# A nanobody against a pentapeptide repeat protein

The starting design is a nanobody that rests on its target, a pentapeptide repeat-containing protein from Sar, mainly through its CDR2 and CDR3 loops.

Target: MAEGTFKKVNFKEAVLSKAYAKAADFEGADFSNAVVDRVSFDGSNLKGSIFSNAVLSGTSFVGADLTDSDFTDTYMGEFNLRELCKNPTLKGTNPVTQAPTKESAGCK

Starting design: QVQLQESGGGLVQAGGSLTLSCAVSGLTSSITAMGWFRQAPGKEREFVAAIIKIFDMTYYTDSVKGRFTISRDNAKNTVFLQMNSLKPEDTAVYYCAAHQKKGPMVIDGAGSYDYWGQGTQVTVSS

Folding the sequences together gives this model.
């Protein structure tokens, strides 16, 4: 998956545990209800992506573009949530789900 | 509402085993994760293990990995913690907890768990 193009791909309910997804284009991809634990999205384009109800424990978003993403009802560890909330692109509103990005992740 | 009741605690020698049970009743269909926490005297409550409904995925704190196993029996609405190779530092009150509320879940964070049992004492003698 690294350096690939997956714009608007439907990953609903997919099992992607430990996938290597660095520097790839997932703009508008839908990971609803997916198992996305221990995945590296470092440096990836996740603009407008949807992670509603996804399992994200151990997943890294370092350097990813999270603008307009949706993190509603996700599962993650305290460390991973803290790191997610530091991402400066965690802002906006998802154009499909209307979820406010930062609030959906539970960041203060 | 959800009610949780732990059982199976007791006194055991170091190296021994115990199985804790957590009976779950009430509106159980909306529970998406169950966990075990423990609190030793004078210490904060700490995360032990969790199981989430999605593929029964399990999570453990580092100090119990390979020794403890969380599982559930869907037909009986029961969650278990199998504790093997017990050590004196495992001595604590063990609490069962359940996540039901909407919003992101912090798997190892007590604040994400909406319902708690009353606890069962586990004492490991040296």
């Amino acid at each position: 998956m690294a350096e690939g193009t997956f714009k608007k791909v439907n990953f609903k309910e997919a099992v992607l545990s430990k996938a290597y997804a660095k520097a790839a284009d997932f703009e508008g991809a839908d990971f609803s209800n997916a198992v996305v634990d221990r995945v590296s999205f470092d440096g990836s384009n996740l603009k407008g992506s949807i992670f509603s109800n996804a399992v994200l424990s151990g997943t890294s978003f370092v350097g990813a573009d999270l603008t307009d993403s949706d993190f509603t009802d996700t599962y993650m560890g305290e460390f991973n949530l803290r790191e997610l909330c530091k991402n400066p692109t965690l802002k906006g509103t998802n154009p499909v789900t209307q979820a406010p990005t930062k609030e959906s992740a539970g960041c203060k | 509402q959800v009610q949780l009741q732990e059982s199976g605690g007791g006194l055991v020698q170091a190296g021994g085993s115990l199985t804790l049970s957590c009976a779950v009743s009430g509106l159980t269909s909306s529970i998406t994760a169950m966990g075990w926490f423990r609190q030793a005297p004078g210490k904060e409550r700490e995360f032990v293990a969790a199981i989430i409904k999605i593929f029964d995925m399990t999570y453990y704190t580092d100090s119990v990995k390979g020794r403890f196993t969380i599982s559930r029996d869907n037909a009986k609405n029961t969650v278990f913690l199998q504790m093997n190779s017990l050590k004196p530092e495992d001595t604590a009150v063990y609490y069962c907890a359940a996540h039901q509320k909407k919003g992101p879940m912090v798997i190892d964070g007590a604040g994400s768990y909406d319902y708690w049992g009353q606890g069962t004492q586990v004492t490991v003698s040296s």

CDR3 runs along target residues Asp73 to Glu78, making backbone hydrogen bonds. CDR2 covers a patch around the target's Val35, Val55 and Tyr75. Numbering is sequential along each chain and follows no antibody scheme. All structures are computer models, and every binding effect is predicted from them rather than measured.

Each variant is compared with the parent sequence, the best design so far. Substitutions always refer to the binder.

## The CDR3 loop

Q: Could G103K weaken the predicted interaction?

A: Yes, severely. The binder's Gly103 hydrogen-bonds through its backbone to target Asp73. Lysine might seem a good partner for that acid, but the variant has no reliable pose. The loop may need glycine's small size or flexibility.

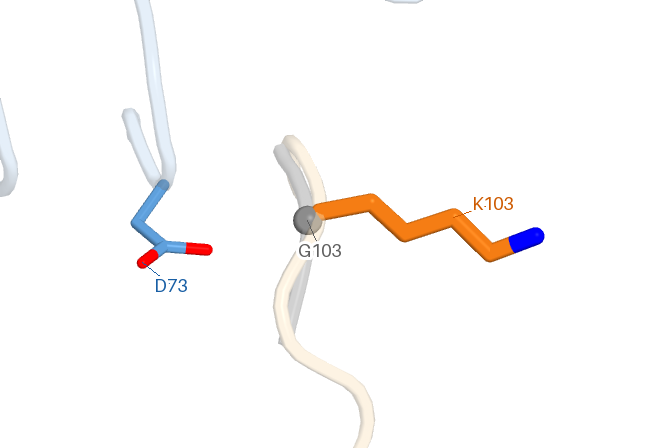
G103K near target Asp73, with the old side chain gray, the new one orange and target residues blue. Throughout, dashed lines are the polar contacts of just the one model drawn; the discussion ignores those that don't recur across predictions.

Q: Is D108T expected to give a better, worse or equivalent binder?

A: Far worse. The binder's Asp108 sits near the like charge of target Glu78, but also hydrogen-bonds to its backbone. With threonine, the model finds no convincing placement, so that bond may outweigh the repulsion.

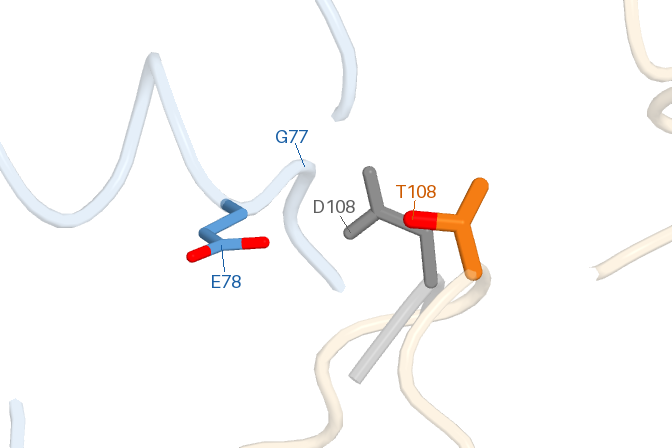
D108T beside target Gly77 and Glu78.

Q: Should we prioritize G103S with P104L?

A: No, predicted binding falls sharply. In the parent sequence, Gly103 bonds to target Asp73 and Pro104 rests on target Ala105. The variant's pose is uncertain, and we cannot divide the blame between the substitutions.

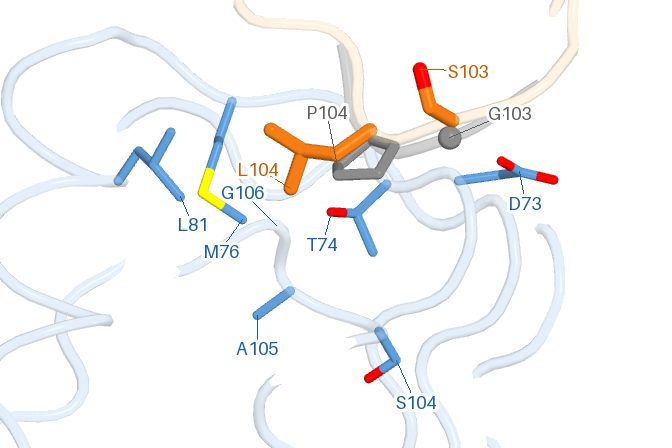
G103S and P104L near target Asp73, Thr74 and Ala105.

Q: Would V106K with D108N improve, impair or maintain binding?

A: It likely impairs it greatly. The binder's Val106 and Asp108 both contact target Glu78. Adding a positive charge and removing a negative one looks attractive there, yet no dependable complex emerges.

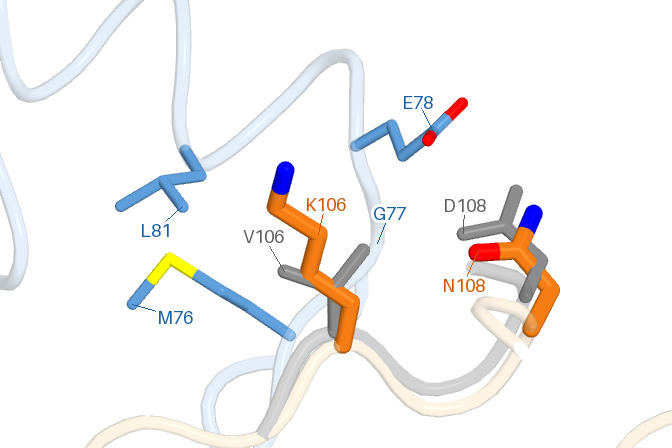
V106K and D108N around target Gly77 and Glu78.

Q: Any predicted benefit from P104F?

A: None; it is a large liability. Replacing the proline that leans on target Ala105 leaves the docking unresolved. An aromatic ring may be too bulky for this spot.

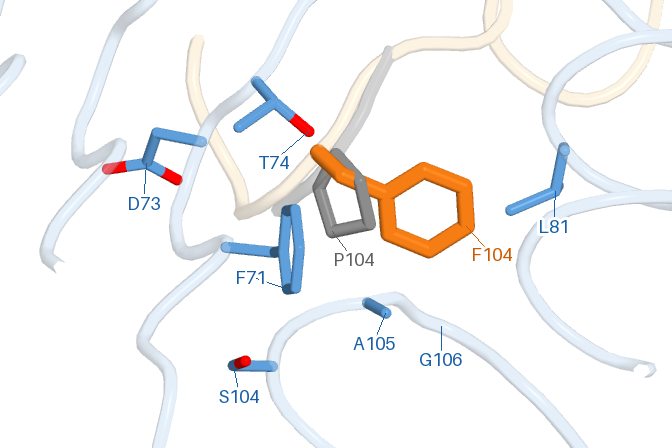
P104F near target Phe71, Thr74 and Ala105.

Q: Does I107P weaken the modelled interaction?

A: Yes, drastically. The binder's Ile107 packs against target Tyr75 and Met76 and forms a backbone hydrogen bond with Met76. Proline lacks the amide hydrogen for such pairing, which could explain why no credible pose remains.

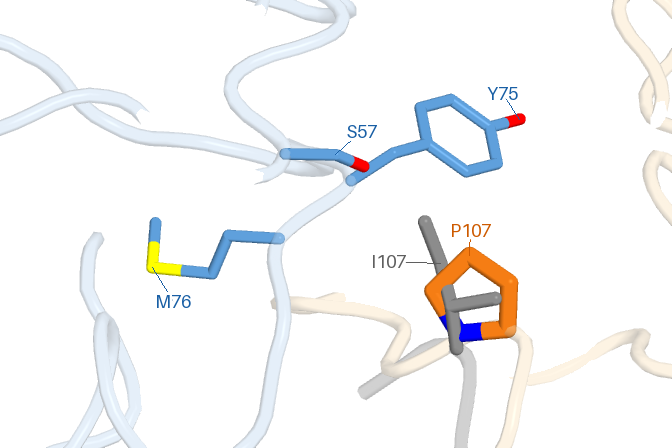
I107P beside target Tyr75 and Met76.

Q: Could V106F weaken predicted binding?

A: Yes, by a wide margin. Valine lies against target Glu78, whereas the phenylalanine variant cannot be placed with confidence. Extra hydrophobic bulk apparently does not suit this site.

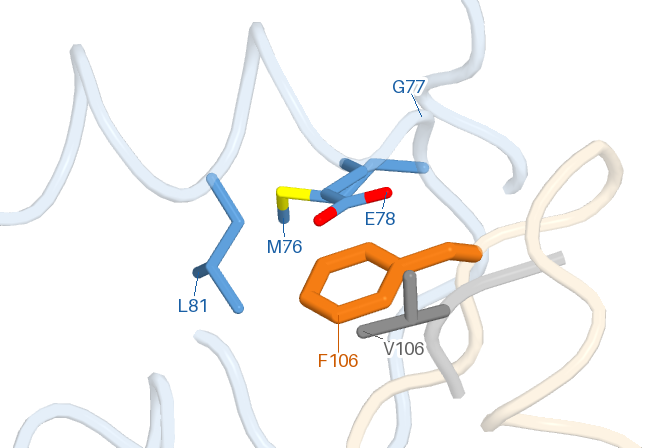
V106F near target Glu78 and Leu81.

Q: Is V106K alone modelled as better, worse or equivalent?

A: Much worse. Giving up valine's contact with target Glu78 again leaves the pose in doubt, even with the binder's Asp108 intact. The lysine alone could therefore account for the loss seen when it accompanies D108N.

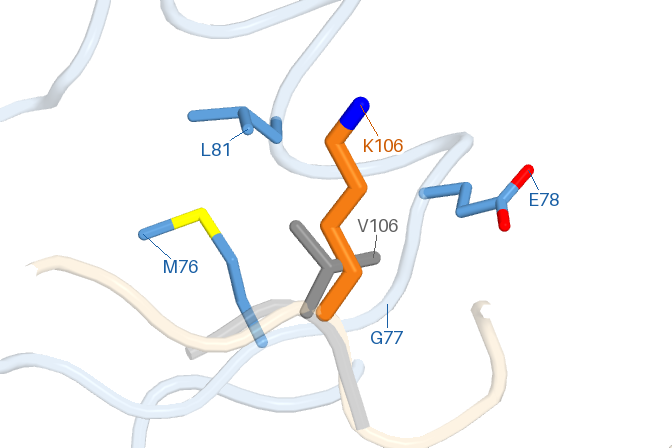
V106K near target Met76 and Glu78.

Q: Should we prioritize M105L?

A: No, expected binding drops steeply. The binder's Met105 pairs its backbone with target Thr74 and Met76 and lies against Tyr75. Leucine yields no trustworthy pose, perhaps because its branched side chain fits less easily than flexible methionine.

None of these variants is kept, so the starting design remains the parent sequence.

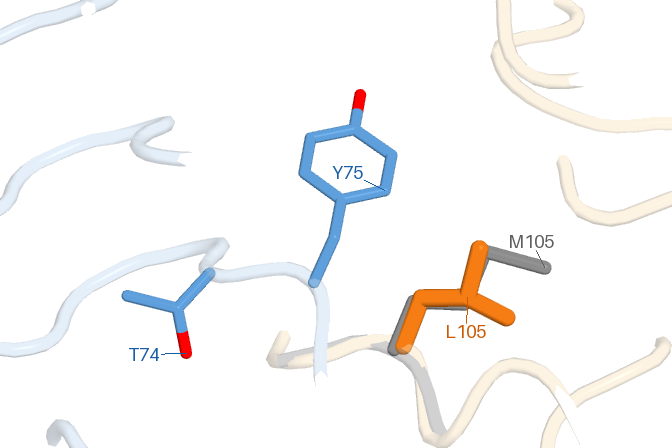
M105L beside target Thr74 and Tyr75.

Q: Would P104N improve, impair or maintain binding?

A: It likely improves it greatly. Asparagine keeps proline's contact with target Ala105 and adds hydrogen bonds to target Thr74 and the backbones of target Phe71 and Ser104. Its compact amide seems to satisfy polar groups that proline leaves unused. Although the binder's Thr32 loses its hydrogen bond to target Tyr75, this variant becomes the parent sequence.

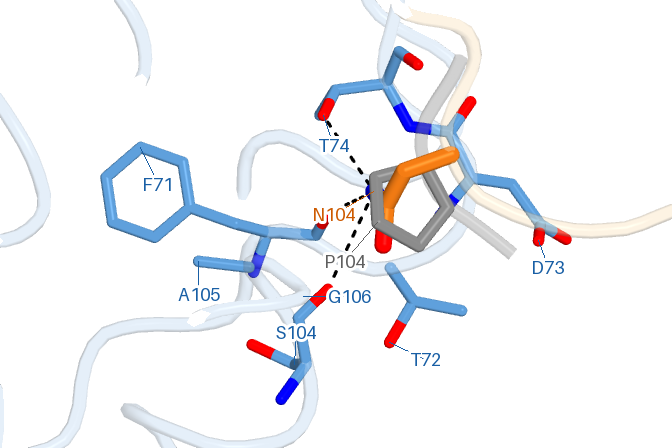
P104N among target Phe71, Thr74, Ser104 and Ala105.

## The CDR2 loop

Q: Any predicted benefit from I54M with M57R?

A: Yes, a clear one. The binder's Arg57 keeps methionine's contact with target Val35 and adds a salt bridge to Asp37 and a hydrogen bond to Ser17, though it approaches the target's like-charged Arg38. Its Met54 still touches target Val55 but trades Tyr75 for Asn33.

Nearby, the binder's Ile52 gains contact with target Val55, while its Tyr59 loses a hydrogen bond to target Ser57. The new polar contacts may help, but neither substitution is tested alone. Both enter the parent sequence.

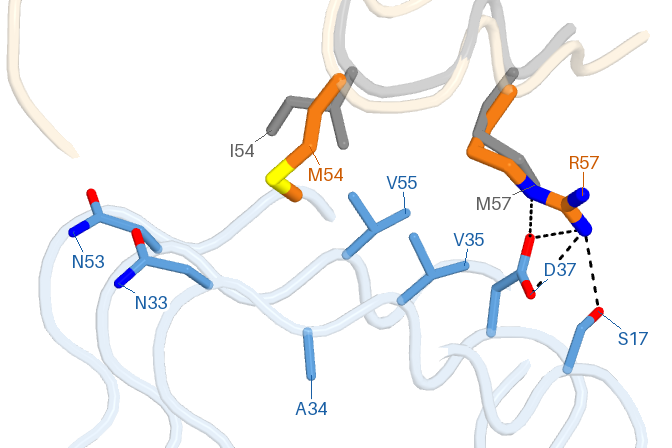
I54M and M57R near target Ser17, Asn33, Val35, Asp37 and Val55.

Q: Does I52F weaken the modelled interaction?

A: Yes, it does. Phenylalanine touches target Val55 and Tyr75 just as isoleucine does, and the binder's Met54 even gains contact with target Val35. The contacts do not explain the loss. Ile52 stays.

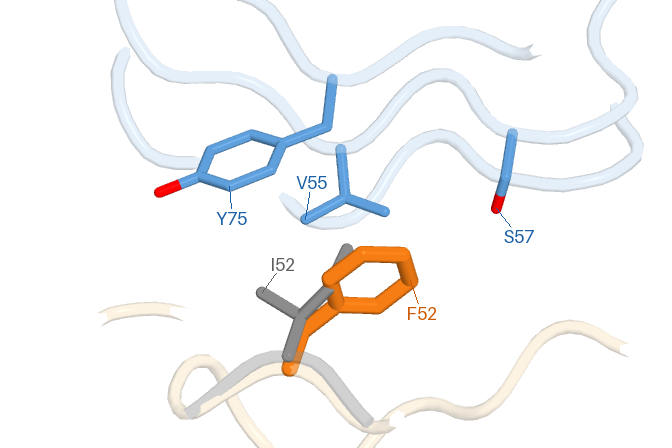
I52F against target Val55 and Tyr75.

Q: Could F55P with Y59T weaken predicted binding?

A: Yes, it likely does. The binder's Phe55 spans target Val15 and Val35, whereas proline reaches only Val35. Threonine just grazes target Ser57, where tyrosine packs, and the binder's Met54 leaves target Val55. Thinner packing plausibly explains the combined loss, and both aromatic residues are retained.

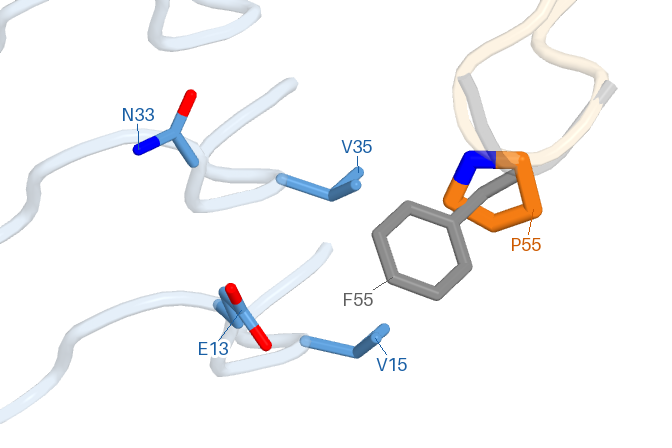
F55P near target Val15 and Val35.

## Across the three loops

Q: Is Y59H with D108Q expected to be better, worse or equivalent?

A: Far worse. In CDR2, histidine hardly reaches target Ser57, against which tyrosine rests. In CDR3, glutamine loses aspartate's hydrogen bond to the backbone of target Glu78 and only brushes residues Met76 to Glu78. Either change could contribute, and neither is kept.

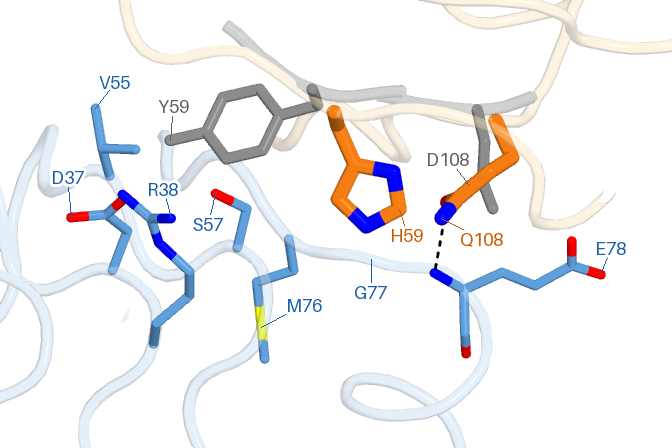
Y59H and D108Q near target Ser57, Gly77 and Glu78.

Q: Should we prioritize V106N?

A: No, predicted binding falls a long way. Asparagine preserves valine's packing on target Glu78 and adds a hydrogen bond to its backbone, so the contacts offer no explanation. Since lysine and phenylalanine also fare badly, valine's compact, branched shape may matter. It stays.

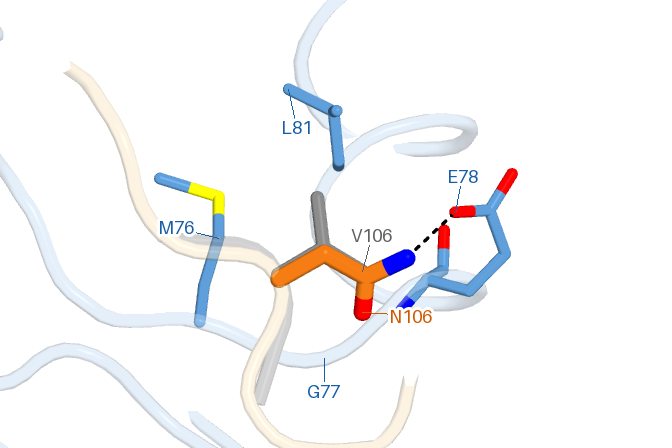
V106N beside target Glu78.

Q: Would T32N with N104P improve, impair or maintain binding?

A: It likely impairs it greatly. In CDR1, position 32 scarcely meets target Tyr75 with either side chain. Proline at 104 keeps only the contact with target Ala105, giving up bonds to target Thr74 and the backbones of target Phe71, Ser104 and Gly106. Given the result for P104N alone, the reversion is the probable cause. The parent sequence stands.

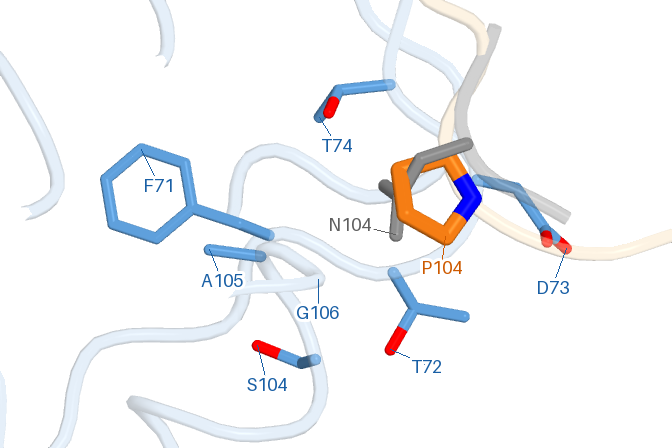
N104P among target Phe71, Thr74, Ser104, Ala105 and Gly106.

Q: Any predicted benefit from R57Y?

A: Yes, a clear one. Tyrosine gives up arginine's salt bridge to target Asp37 and its bond to Ser17, but also removes the positive charge near Arg38. It packs on target Val35, Asp37 and Val55 and hydrogen-bonds to Asp37 and Ser57. A ring tipped with a hydroxyl seems well suited to this partly greasy, partly polar patch.

The binder's Phe55 shifts from target Val15 to Asn33 and Val55, both of which its Met54 releases. R57Y is carried forward.

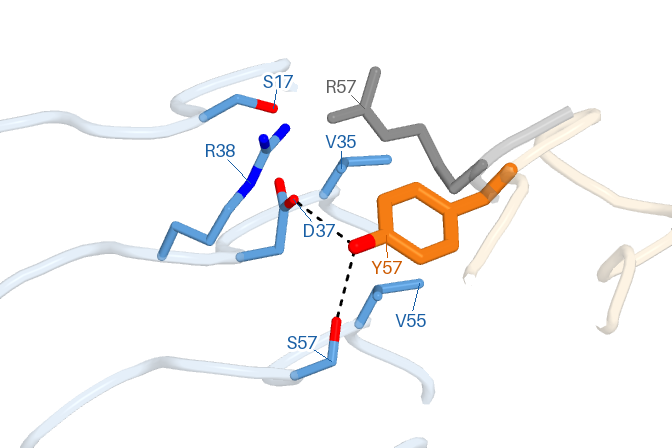
R57Y among target Val35, Asp37, Arg38, Val55 and Ser57.

## The whole interface

The best design overall carries I54M, M57Y and P104N relative to the start. It is predicted to bind far better, and its interface is modelled with confidence.

Final design: QVQLQESGGGLVQAGGSLTLSCAVSGLTSSITAMGWFRQAPGKEREFVAAIIKMFDYTYYTDSVKGRFTISRDNAKNTVFLQMNSLKPEDTAVYYCAAHQKKGNMVIDGAGSYDYWGQGTQVTVSS

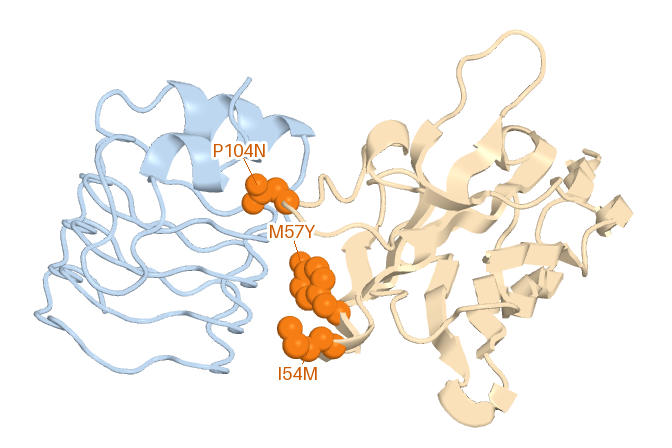
The final complex, with the target pale blue, the binder pale orange and side chains that differ from the start as orange spheres.

Q: What does this target want from a binder?

A: The predictions favor a CDR3 that pairs its backbone with target Asp73, Thr74 and Met76. On the binder, that means glycine at 103, methionine at 105 and isoleucine at 107, with valine at 106 and aspartate at 108 meeting target Glu78. Binder position 104 does best with asparagine, whose small polar side chain reaches the target's backbone.

In CDR2, they favor isoleucine at 52 against target Tyr75 and aromatic residues at 55, 57 and 59 over target Val35, Val55 and Ser57. Tyrosine at 57 both packs and hydrogen-bonds. The evidence at binder positions 54, 55 and 59 comes only from paired substitutions, and Met54 makes no notable final contact.

The predictions argue against phenylalanine at binder positions 52, 104 or 106, proline at 107, and even the mild change to leucine at 105. They also discourage placing lysine beside the target's acids, or removing the binder's Asp108, on charge arguments alone.